# Side-chain changes in a minibinder against GldH

## The starting interface

The starting design was a 67-residue minibinder that sat mainly against loops of the gliding motility lipoprotein GldH from Sphingobacteriaceae. All structures and outcomes described here were computed predictions, and none was measured in a laboratory.

Target sequence: MGKWISVVAGLLFVLGLQACSDTAIVDVNQPVPHRNWSYIKKITVPVTITDAGKRYNIYMNLRHTADYKYSNLFVLIRQRNPDGKLDTVRKEFQLAYPDGEWLGSGSGNLYSYQLPVKTGYKFPEKGKYIFELEQNMRDNPLKEISDVGLRVEPVE

Starting binder sequence: DTEALRAFYRFLKENVPGYDPDKQRGIKLQRSSFTPEALAQLEEFKELFRKLGETRLARRLERILAQ

A model of the two together, with the target as the first chain:
């Protein structure tokens, strides 16, 4: 009886440790000085791909304060490949429900998001990529943005 | 439930200055955003969303009413 309880407890502990694993190859948040995100100051994130045969999910990390003025965010997302090729996409993200409640995870005065940029994406080659994130709203600087970053993880 | 949501957003547009779901502005909804008459209607929407299983909206309205 005691041996079986110990084995089950050990298995649950091992499963718990595996569930806490993070598979991301990049997961960064860069503070925005004074919470003022100017489109002149692009957020740059290097990403090294060692296995171009895998597919990846790419997210924009975002934190804003409760005082952020808009319910949405337009961002220009630039990907510079190892061969120098540049790919630019413009994304619109909804940050609030129509009733004004923030969609992000709230803690204190901050709301946090992992915003999907690309899902199941296959990088064209191994090497060092450079991602640039530029706010594309009507205001400059865009106020009340606390952190901007990128998360890249393999699809499993 | 879609009809209830449209009625609710129309109610907000009519009773909360500056609220417009089509303008993509973040509007803070607080108890003070509503007149006493509007608060009574807000209570009715809360109970409606509770009955419809719209748990997020029911909880949000409960928090506003409790302020």
């Amino acid at each position: 009886m005691g041996k079986w309880i110990s084995v089950v407890a050990g298995l649950l502990f091992v499963l718990g440790l595996q569930a806490c694993s993070d598979t991301a190859i990049v997961d960064v948040n860069q503070p925005v000085p004074h919470r003022n995100w100017s489109y002149i100051k692009k957020i740059t994130v290097p990403v090294t791909i060692t296995d171009a045969g895998k597919r990846y999910n790419i997210y924009m990390n975002l934190r804003h304060t409760a005082d952020y003025k808009y319910s949405n965010l337009f961002v220009l997302i630039r990907q510079r490949n190892p061969d120098g090729k540049l790919d630019t996409v413009r994304k619109e993200f909804q940050l609030a429900y129509p009733d004004g409640e923030w969609l992000g995870s709230g803690s204190g005065n901050l709301y946090s998001y992992q915003l999907p940029v690309k899902t199941g994406y296959k990088f064209p080659e191994k090497g060092k990529y450079i991602f640039e994130l530029e706010q594309n709203m009507r205001d400059n600087p865009l106020k009340e943005i606390s952190d901007v970053g990128l998360r890249v993880e393999p699809v499993e | 439930d879609t009809e209830a949501l449209r009625a609710f957003y129309r109610f907000l547009k009519e009773n909360v200055p500056g609220y417009d779901p089509d303008k993509q502005r973040g509007i803070k909804l607080q108890r003070s955003s509503f007149t006493p008459e509007a608060l009574a209607q807000l209570e009715e929407f809360k109970e409606l969303f509770r009955k419809l299983g719209e748990t997020r909206l029911a909880r949000r309205l409960e928090r506003i009413l409790a302020q």

A binder loop ran alongside target residues 67 to 72, with Gln24 and Gly26 making backbone hydrogen bonds to the target's Ser71 and Lys69. From binder helix 3, Arg56, Arg60 and Arg63 formed salt bridges with an acidic patch, target Asp99 and Glu101. The binder's Leu29 and Leu57 also rested against Asp99, and its Tyr9 and Tyr19 against target Pro98.

Each variant was made from the parent sequence, meaning the best design at that point.

## Helix 3 and the acidic patch

R56Q/R60L replaced two binder arginines. Arg56 had lain against target Tyr97 and paired with Asp99 and Glu101, while Arg60 had bonded to the side chain and backbone of Asp99 and touched Glu101. Predicted binding was reduced. The variant could not be placed reliably, plausibly because two positive charges facing the acidic patch were gone.

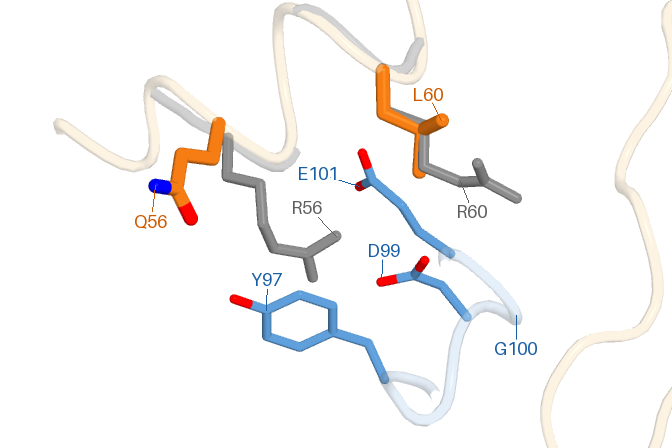
R56Q/R60L overlaid on the parent pose, with old side chains in gray, new ones in orange, and target Tyr97, Asp99 and Glu101 in blue. Each close-up shows one of several predicted models, with close polar atoms joined by dashes; the text goes by what most predictions agree on, which may be fewer bonds.

R56K/R60L altered the same contacts, this time with a positive charge at position 56. It too reduced predicted binding and gave no dependable pose. Lysine may not reproduce the broad hydrogen-bonding group of arginine, although Leu60, shared by both variants, could also have been responsible.

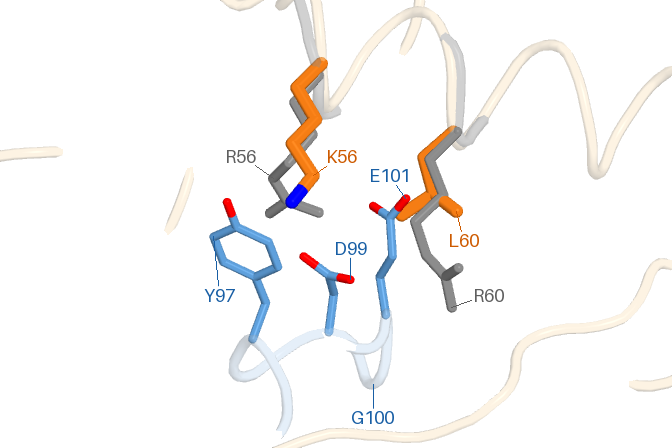
R56K/R60L overlaid on the parent pose beside target Tyr97, Asp99 and Glu101.

## The binder loop and its neighbors

In Q24N/R25I, the outgoing Gln24 had hydrogen-bonded to target Ser71, Asn72 and Glu92, and Arg25 had sat near the like charge of target Lys69. Predicted binding improved, and this variant became the parent sequence. Asn24 kept the backbone bonds, added a side-chain bond to Ser71 and stayed against Asn72, while Ile25 met target Tyr70. Trading charge repulsion for nonpolar packing probably helped, though the changes were made together.

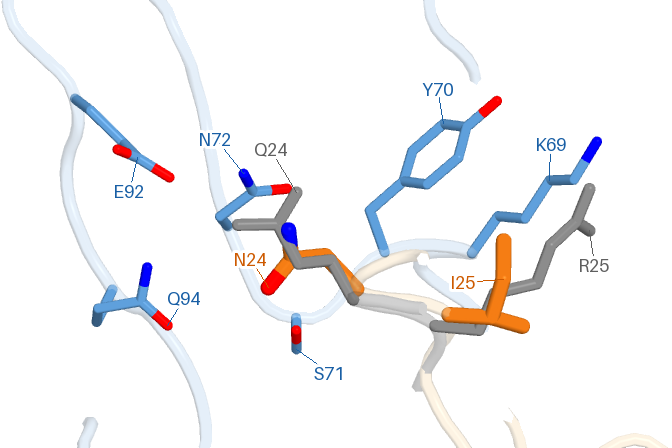
Q24N/R25I with target Lys69, Tyr70, Ser71, Asn72 and Glu92.

G26V added a side chain where the binder's glycine had offered only a backbone bond to target Lys69. The change improved predicted binding and was carried forward. Val26 preserved that bond and nestled against target Tyr70, Ser71, Gly100 and Trp102. It appeared to fill a partly aromatic hollow between two target loops, outweighing the loss of one backbone bond from binder Asn24 to Ser71.

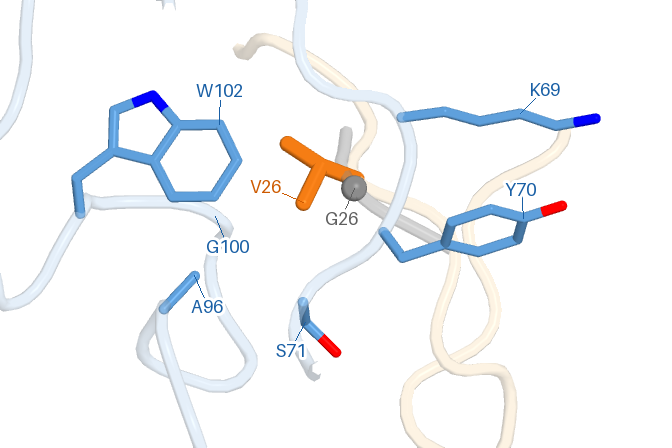
G26V among target Lys69, Tyr70, Ser71, Gly100 and Trp102.

L29H/R60Y exchanged Leu29, by now only grazing target Asp99, and Arg60, which held a salt bridge to it. Predicted binding was essentially unchanged, so the parent sequence stayed. His29 bonded to the Asp99 backbone, and Tyr60 lay against target Asp99 and Glu101. These contacts may have offset the lost salt bridges, including one from binder Lys28 to target Asp67.

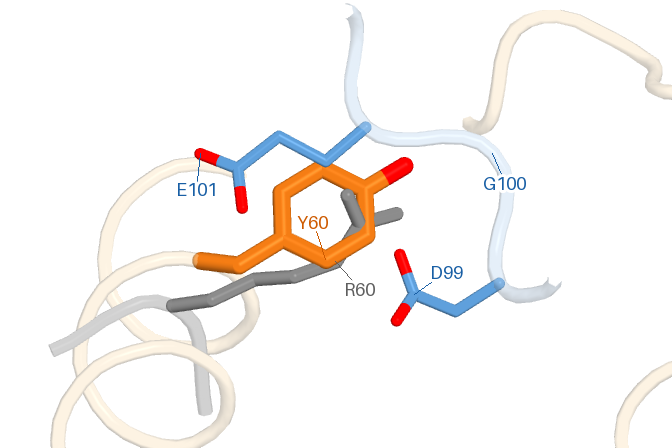
R60Y beside target Asp99, Gly100 and Glu101.

N24K/V26G replaced Asn24, which touched target Ser71 and Asn72, and removed the valine lying against target Tyr70 and Trp102. The pair reduced predicted binding. Lys24 gained a salt bridge to target Glu92, but Gly26 retained only its backbone bond. Given the earlier result for G26V alone, emptying the hollow was the likeliest cause.

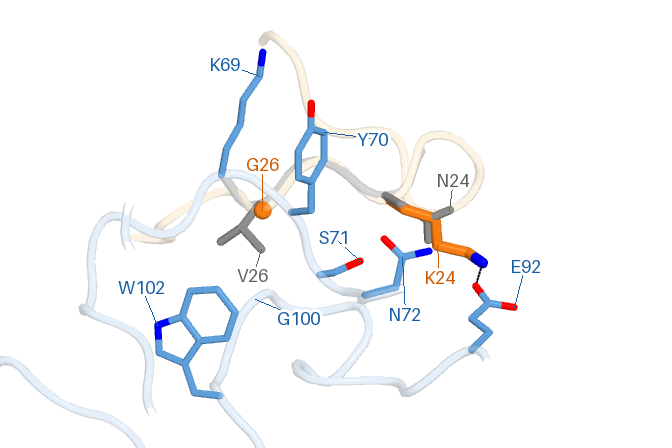
N24K/V26G with target Tyr70, Ser71, Asn72, Glu92 and Trp102.

N24Q restored the original glutamine where Asn24 had bonded to target Ser71 and touched Asn72. It made no appreciable difference to predicted binding and was not kept. Gln24 held the backbone pairing with Ser71, while its side chain reached target Asn72 and Glu92. Either amide seemed adequate, which pointed to R25I as the more likely source of the gain from Q24N/R25I.

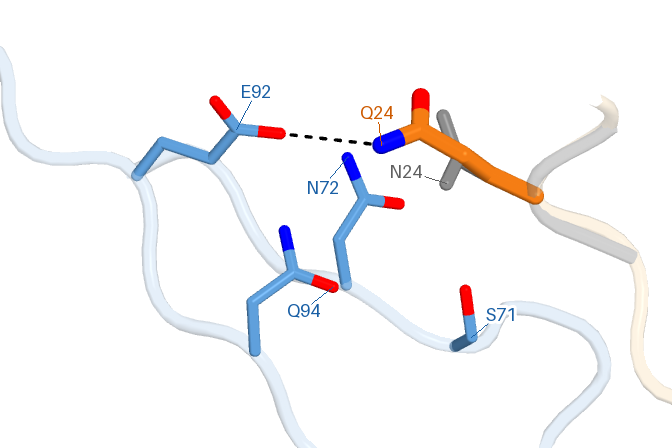
N24Q near target Ser71, Asn72, Glu92 and Gln94.

## Contacts with Asp67, Pro98 and Glu101 of the target

K28R/R63N involved two salt bridges, from binder Lys28 to target Asp67 and from binder Arg63 to target Glu101. Predicted binding stayed about level, and neither change was adopted. Arg28 maintained the first bridge, whereas Asn63 made no lasting contact. The second may have been dispensable because other helix 3 residues already engaged Glu101.

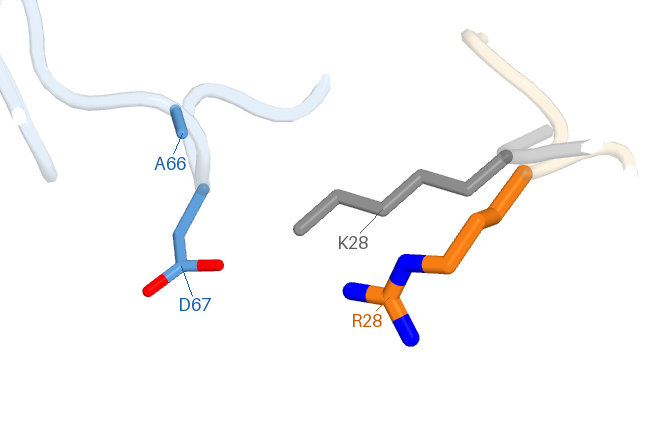
K28R beside target Ala66 and Asp67.

Y19T/I27M changed Tyr19, hydrogen-bonded to the backbone of target Pro98, and Ile27, which brushed target Asp99. Again predicted binding was unchanged, and the parent sequence was retained. Thr19 lost steady contact, but binder Met27 and Leu12 settled against Asp99, and Lys28 bonded to the backbone of target Ala66. The gains and losses may have balanced.

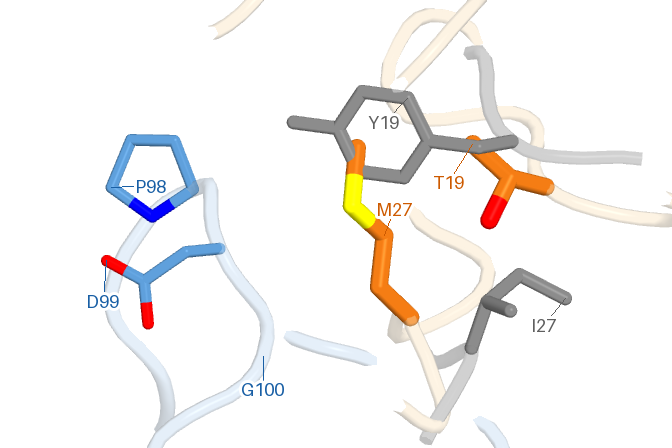
Y19T/I27M with target Pro98, Asp99 and Gly100.

## The binder loop and helix 3 together

N24V/R56N replaced Asn24, the partner of target Ser71 and Asn72, along with Arg56, which engaged target Tyr97, Asp99 and Glu101. Predicted binding was greatly reduced, and no trustworthy pose emerged. Valine has no hydrogen-bonding side chain, and a short, neutral asparagine cannot supply arginine's salt bridges. Either loss could have contributed.

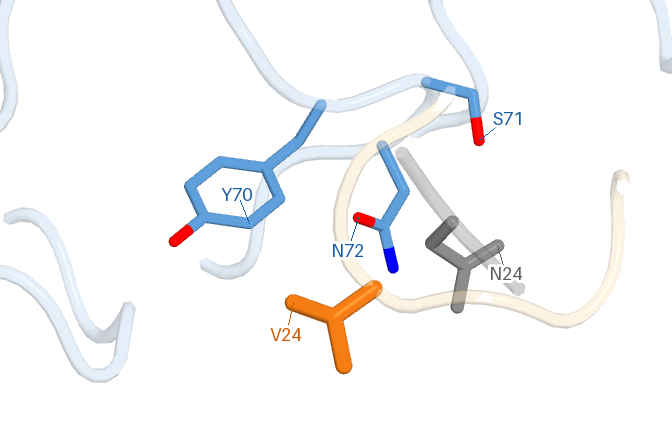
N24V overlaid on the parent pose near target Tyr70, Ser71 and Asn72.

I27V/R60H shortened Ile27, in slight contact with target Asp99, and replaced Arg60, which bonded to Asp99 and touched Glu101. This variant improved predicted binding and became the parent sequence. Val27 only skimmed target Asp99 and Gly100, while His60 hydrogen-bonded to Asp99 and lay against both acidic residues. The binder's Lys28 lost its salt bridge, and its Arg56 no longer packed against Glu101. A compact polar ring may suit position 60, but its effect was not separated from that of Val27.

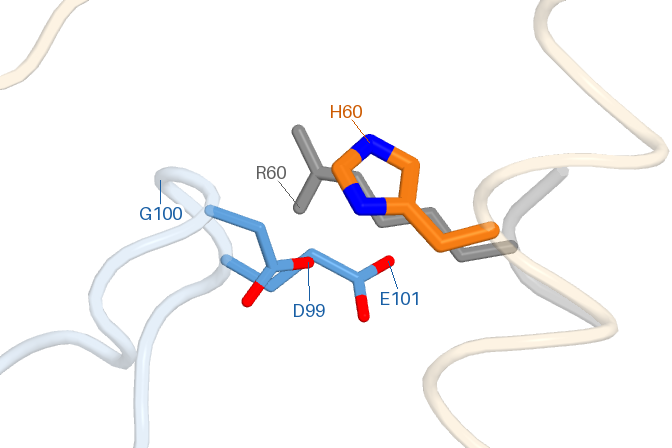
R60H beside target Asp99, Gly100 and Glu101.

L57H put a polar ring where binder Leu57 had rested against target Asp99. The result was reduced predicted binding. His57 made only marginal contact with Asp99, suggesting that leucine's shape fitted this spot better.

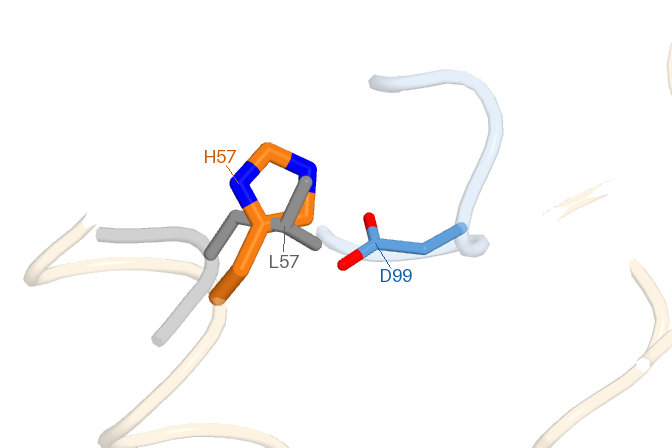
L57H next to target Asp99.

I25Y enlarged the binder residue lying against target Tyr70. Predicted binding was about the same, and Ile25 was retained. Tyr25 also leaned on Tyr70, while binder Asn24 rearranged its hydrogen bonds to target Ser71 and Asn72. The position seemed to accept either an aliphatic or an aromatic surface.

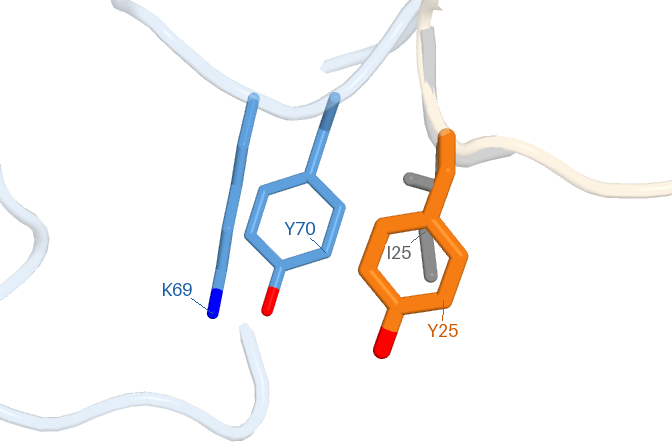
I25Y with target Lys69 and Tyr70.

R56Y/H60Y placed tyrosines at two binder positions that contacted target Asp99 and Glu101, with Arg56 also touching Tyr97. A large reduction in predicted binding followed, and the binder's placement became uncertain. Because Tyr60 had been tolerated in an earlier pairing, the loss of Arg56 was the stronger suspect. Every variant lacking that arginine had failed to give a reliable pose, although none changed it alone.

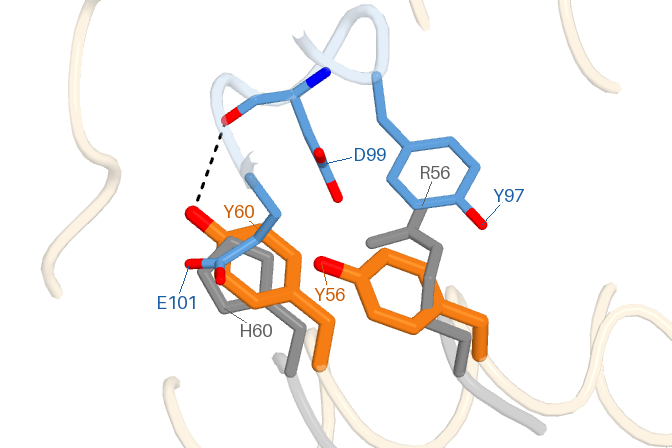
R56Y/H60Y with target Tyr97, Asp99 and Glu101.

F8Y/L57M changed Phe8 in binder helix 1, which scarcely reached target Asp99, and Leu57, which sat against it. Predicted binding was sharply reduced. Tyr8 had no persistent target contact, and Met57 only grazed Asp99. The looser packing echoed L57H, but the added hydroxyl at position 8 might also have disturbed the binder's own fold.

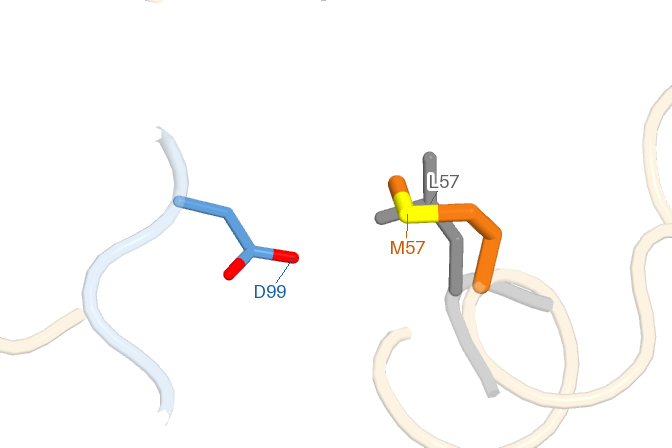
L57M next to target Asp99.

L29K/R63N replaced Leu29, which in this parent sequence lay against target Asp99, and Arg63, which paired with target Glu101. Together the changes reduced predicted binding. Lys29 bonded to the Asp99 backbone and binder Leu12 gained contact with that residue, but Asn63 had no steady partner and His60 lost its hold on Asp99. Since R63N had been tolerated alongside K28R, disruption around His60 was a plausible cause, though Arg63 may have mattered more once Arg60 was gone.

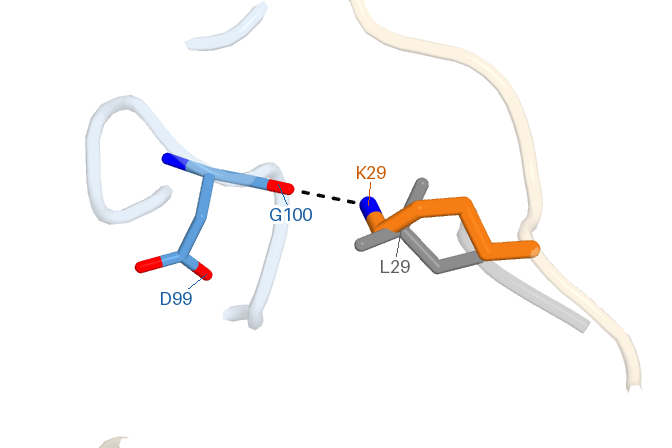
L29K near target Asp99 and Gly100, with the parent binder overlaid on the variant's pose.

## Loop positions outside the contact surface

K23D reversed the charge of a binder loop residue that had no steady contact with the target. Predicted binding improved, and the change was carried forward. Asp23 made no steady contact either, so the contacts did not explain the gain. An effect on the conformation of the adjoining loop was one possibility.

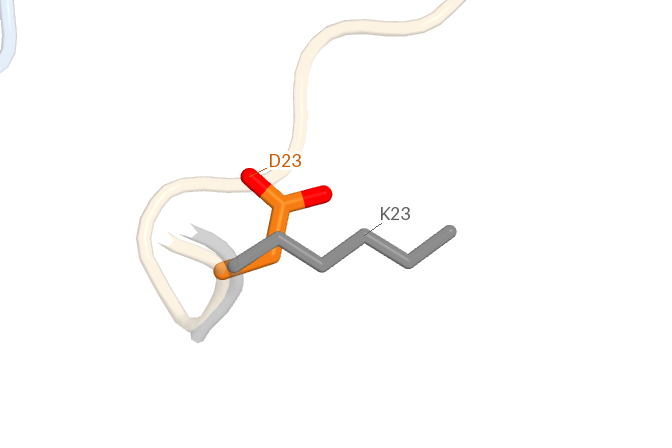
K23D, with no target residue near enough to be drawn.

T35S removed a methyl group from binder Thr35, another loop residue without a stable target partner. Predicted binding was greatly reduced. Ser35 likewise stayed clear of the target, while binder Lys28 lost a hydrogen bond to the backbone of target Ala66. That loss hinted at an indirect shift in the loop but hardly accounted for so large an effect.

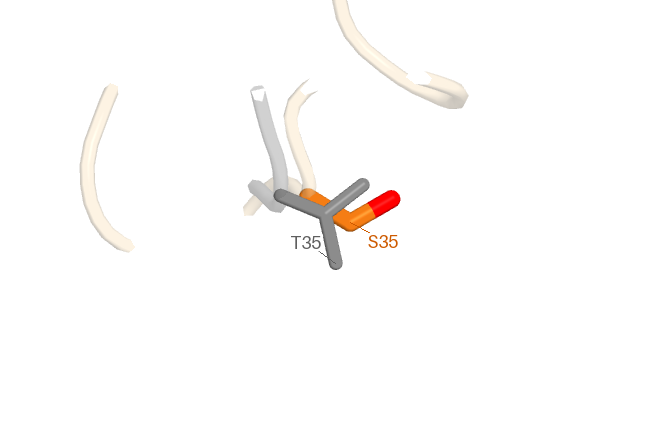
T35S, with no target residue close enough to appear.

## The resulting interface

The best design combined K23D/Q24N/R25I/G26V/I27V/R60H. Its predicted binding was greatly improved over the start, and its interface was modelled with confidence.

Final binder sequence: DTEALRAFYRFLKENVPGYDPDDNIVVKLQRSSFTPEALAQLEEFKELFRKLGETRLARHLERILAQ

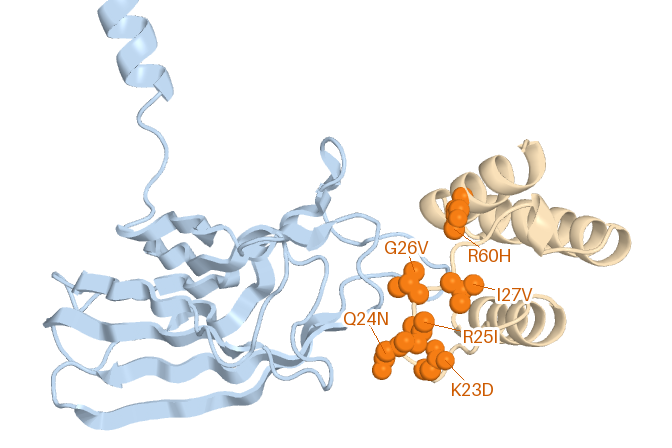
The whole final complex, with the target in pale blue, the binder in pale orange and side chains that differ from the start as orange spheres.

The predictions favored a binder loop that paired its backbone with target Lys69 and Ser71 and presented nonpolar side chains to the aromatic residues nearby. The clearest case was valine at binder position 26, against target Tyr70 and Trp102. Position 25 accepted isoleucine or tyrosine, and position 24 asparagine or glutamine. Lysine or arginine at position 28 could pair with target Asp67.

At the target's acidic patch, the favored binder had arginine at position 56 bridging Asp99 and Glu101, leucines at 29 and 57 against Asp99, and histidine at 60, which arrived together with Val27. Binder Tyr9, Tyr19 and Arg63 completed the interface, although the last two could be replaced in some combinations. Away from the contacts, the predictions preferred Asp23 and Thr35 in the binder.

The predictions argued against glycine at position 26, histidine at 57 and serine at 35, as well as the paired changes that removed Arg56 or introduced Met57 or Lys29. Overall, they favored close packing against the target's loops and a well-placed arginine at the acidic patch over simply carrying more positive charge.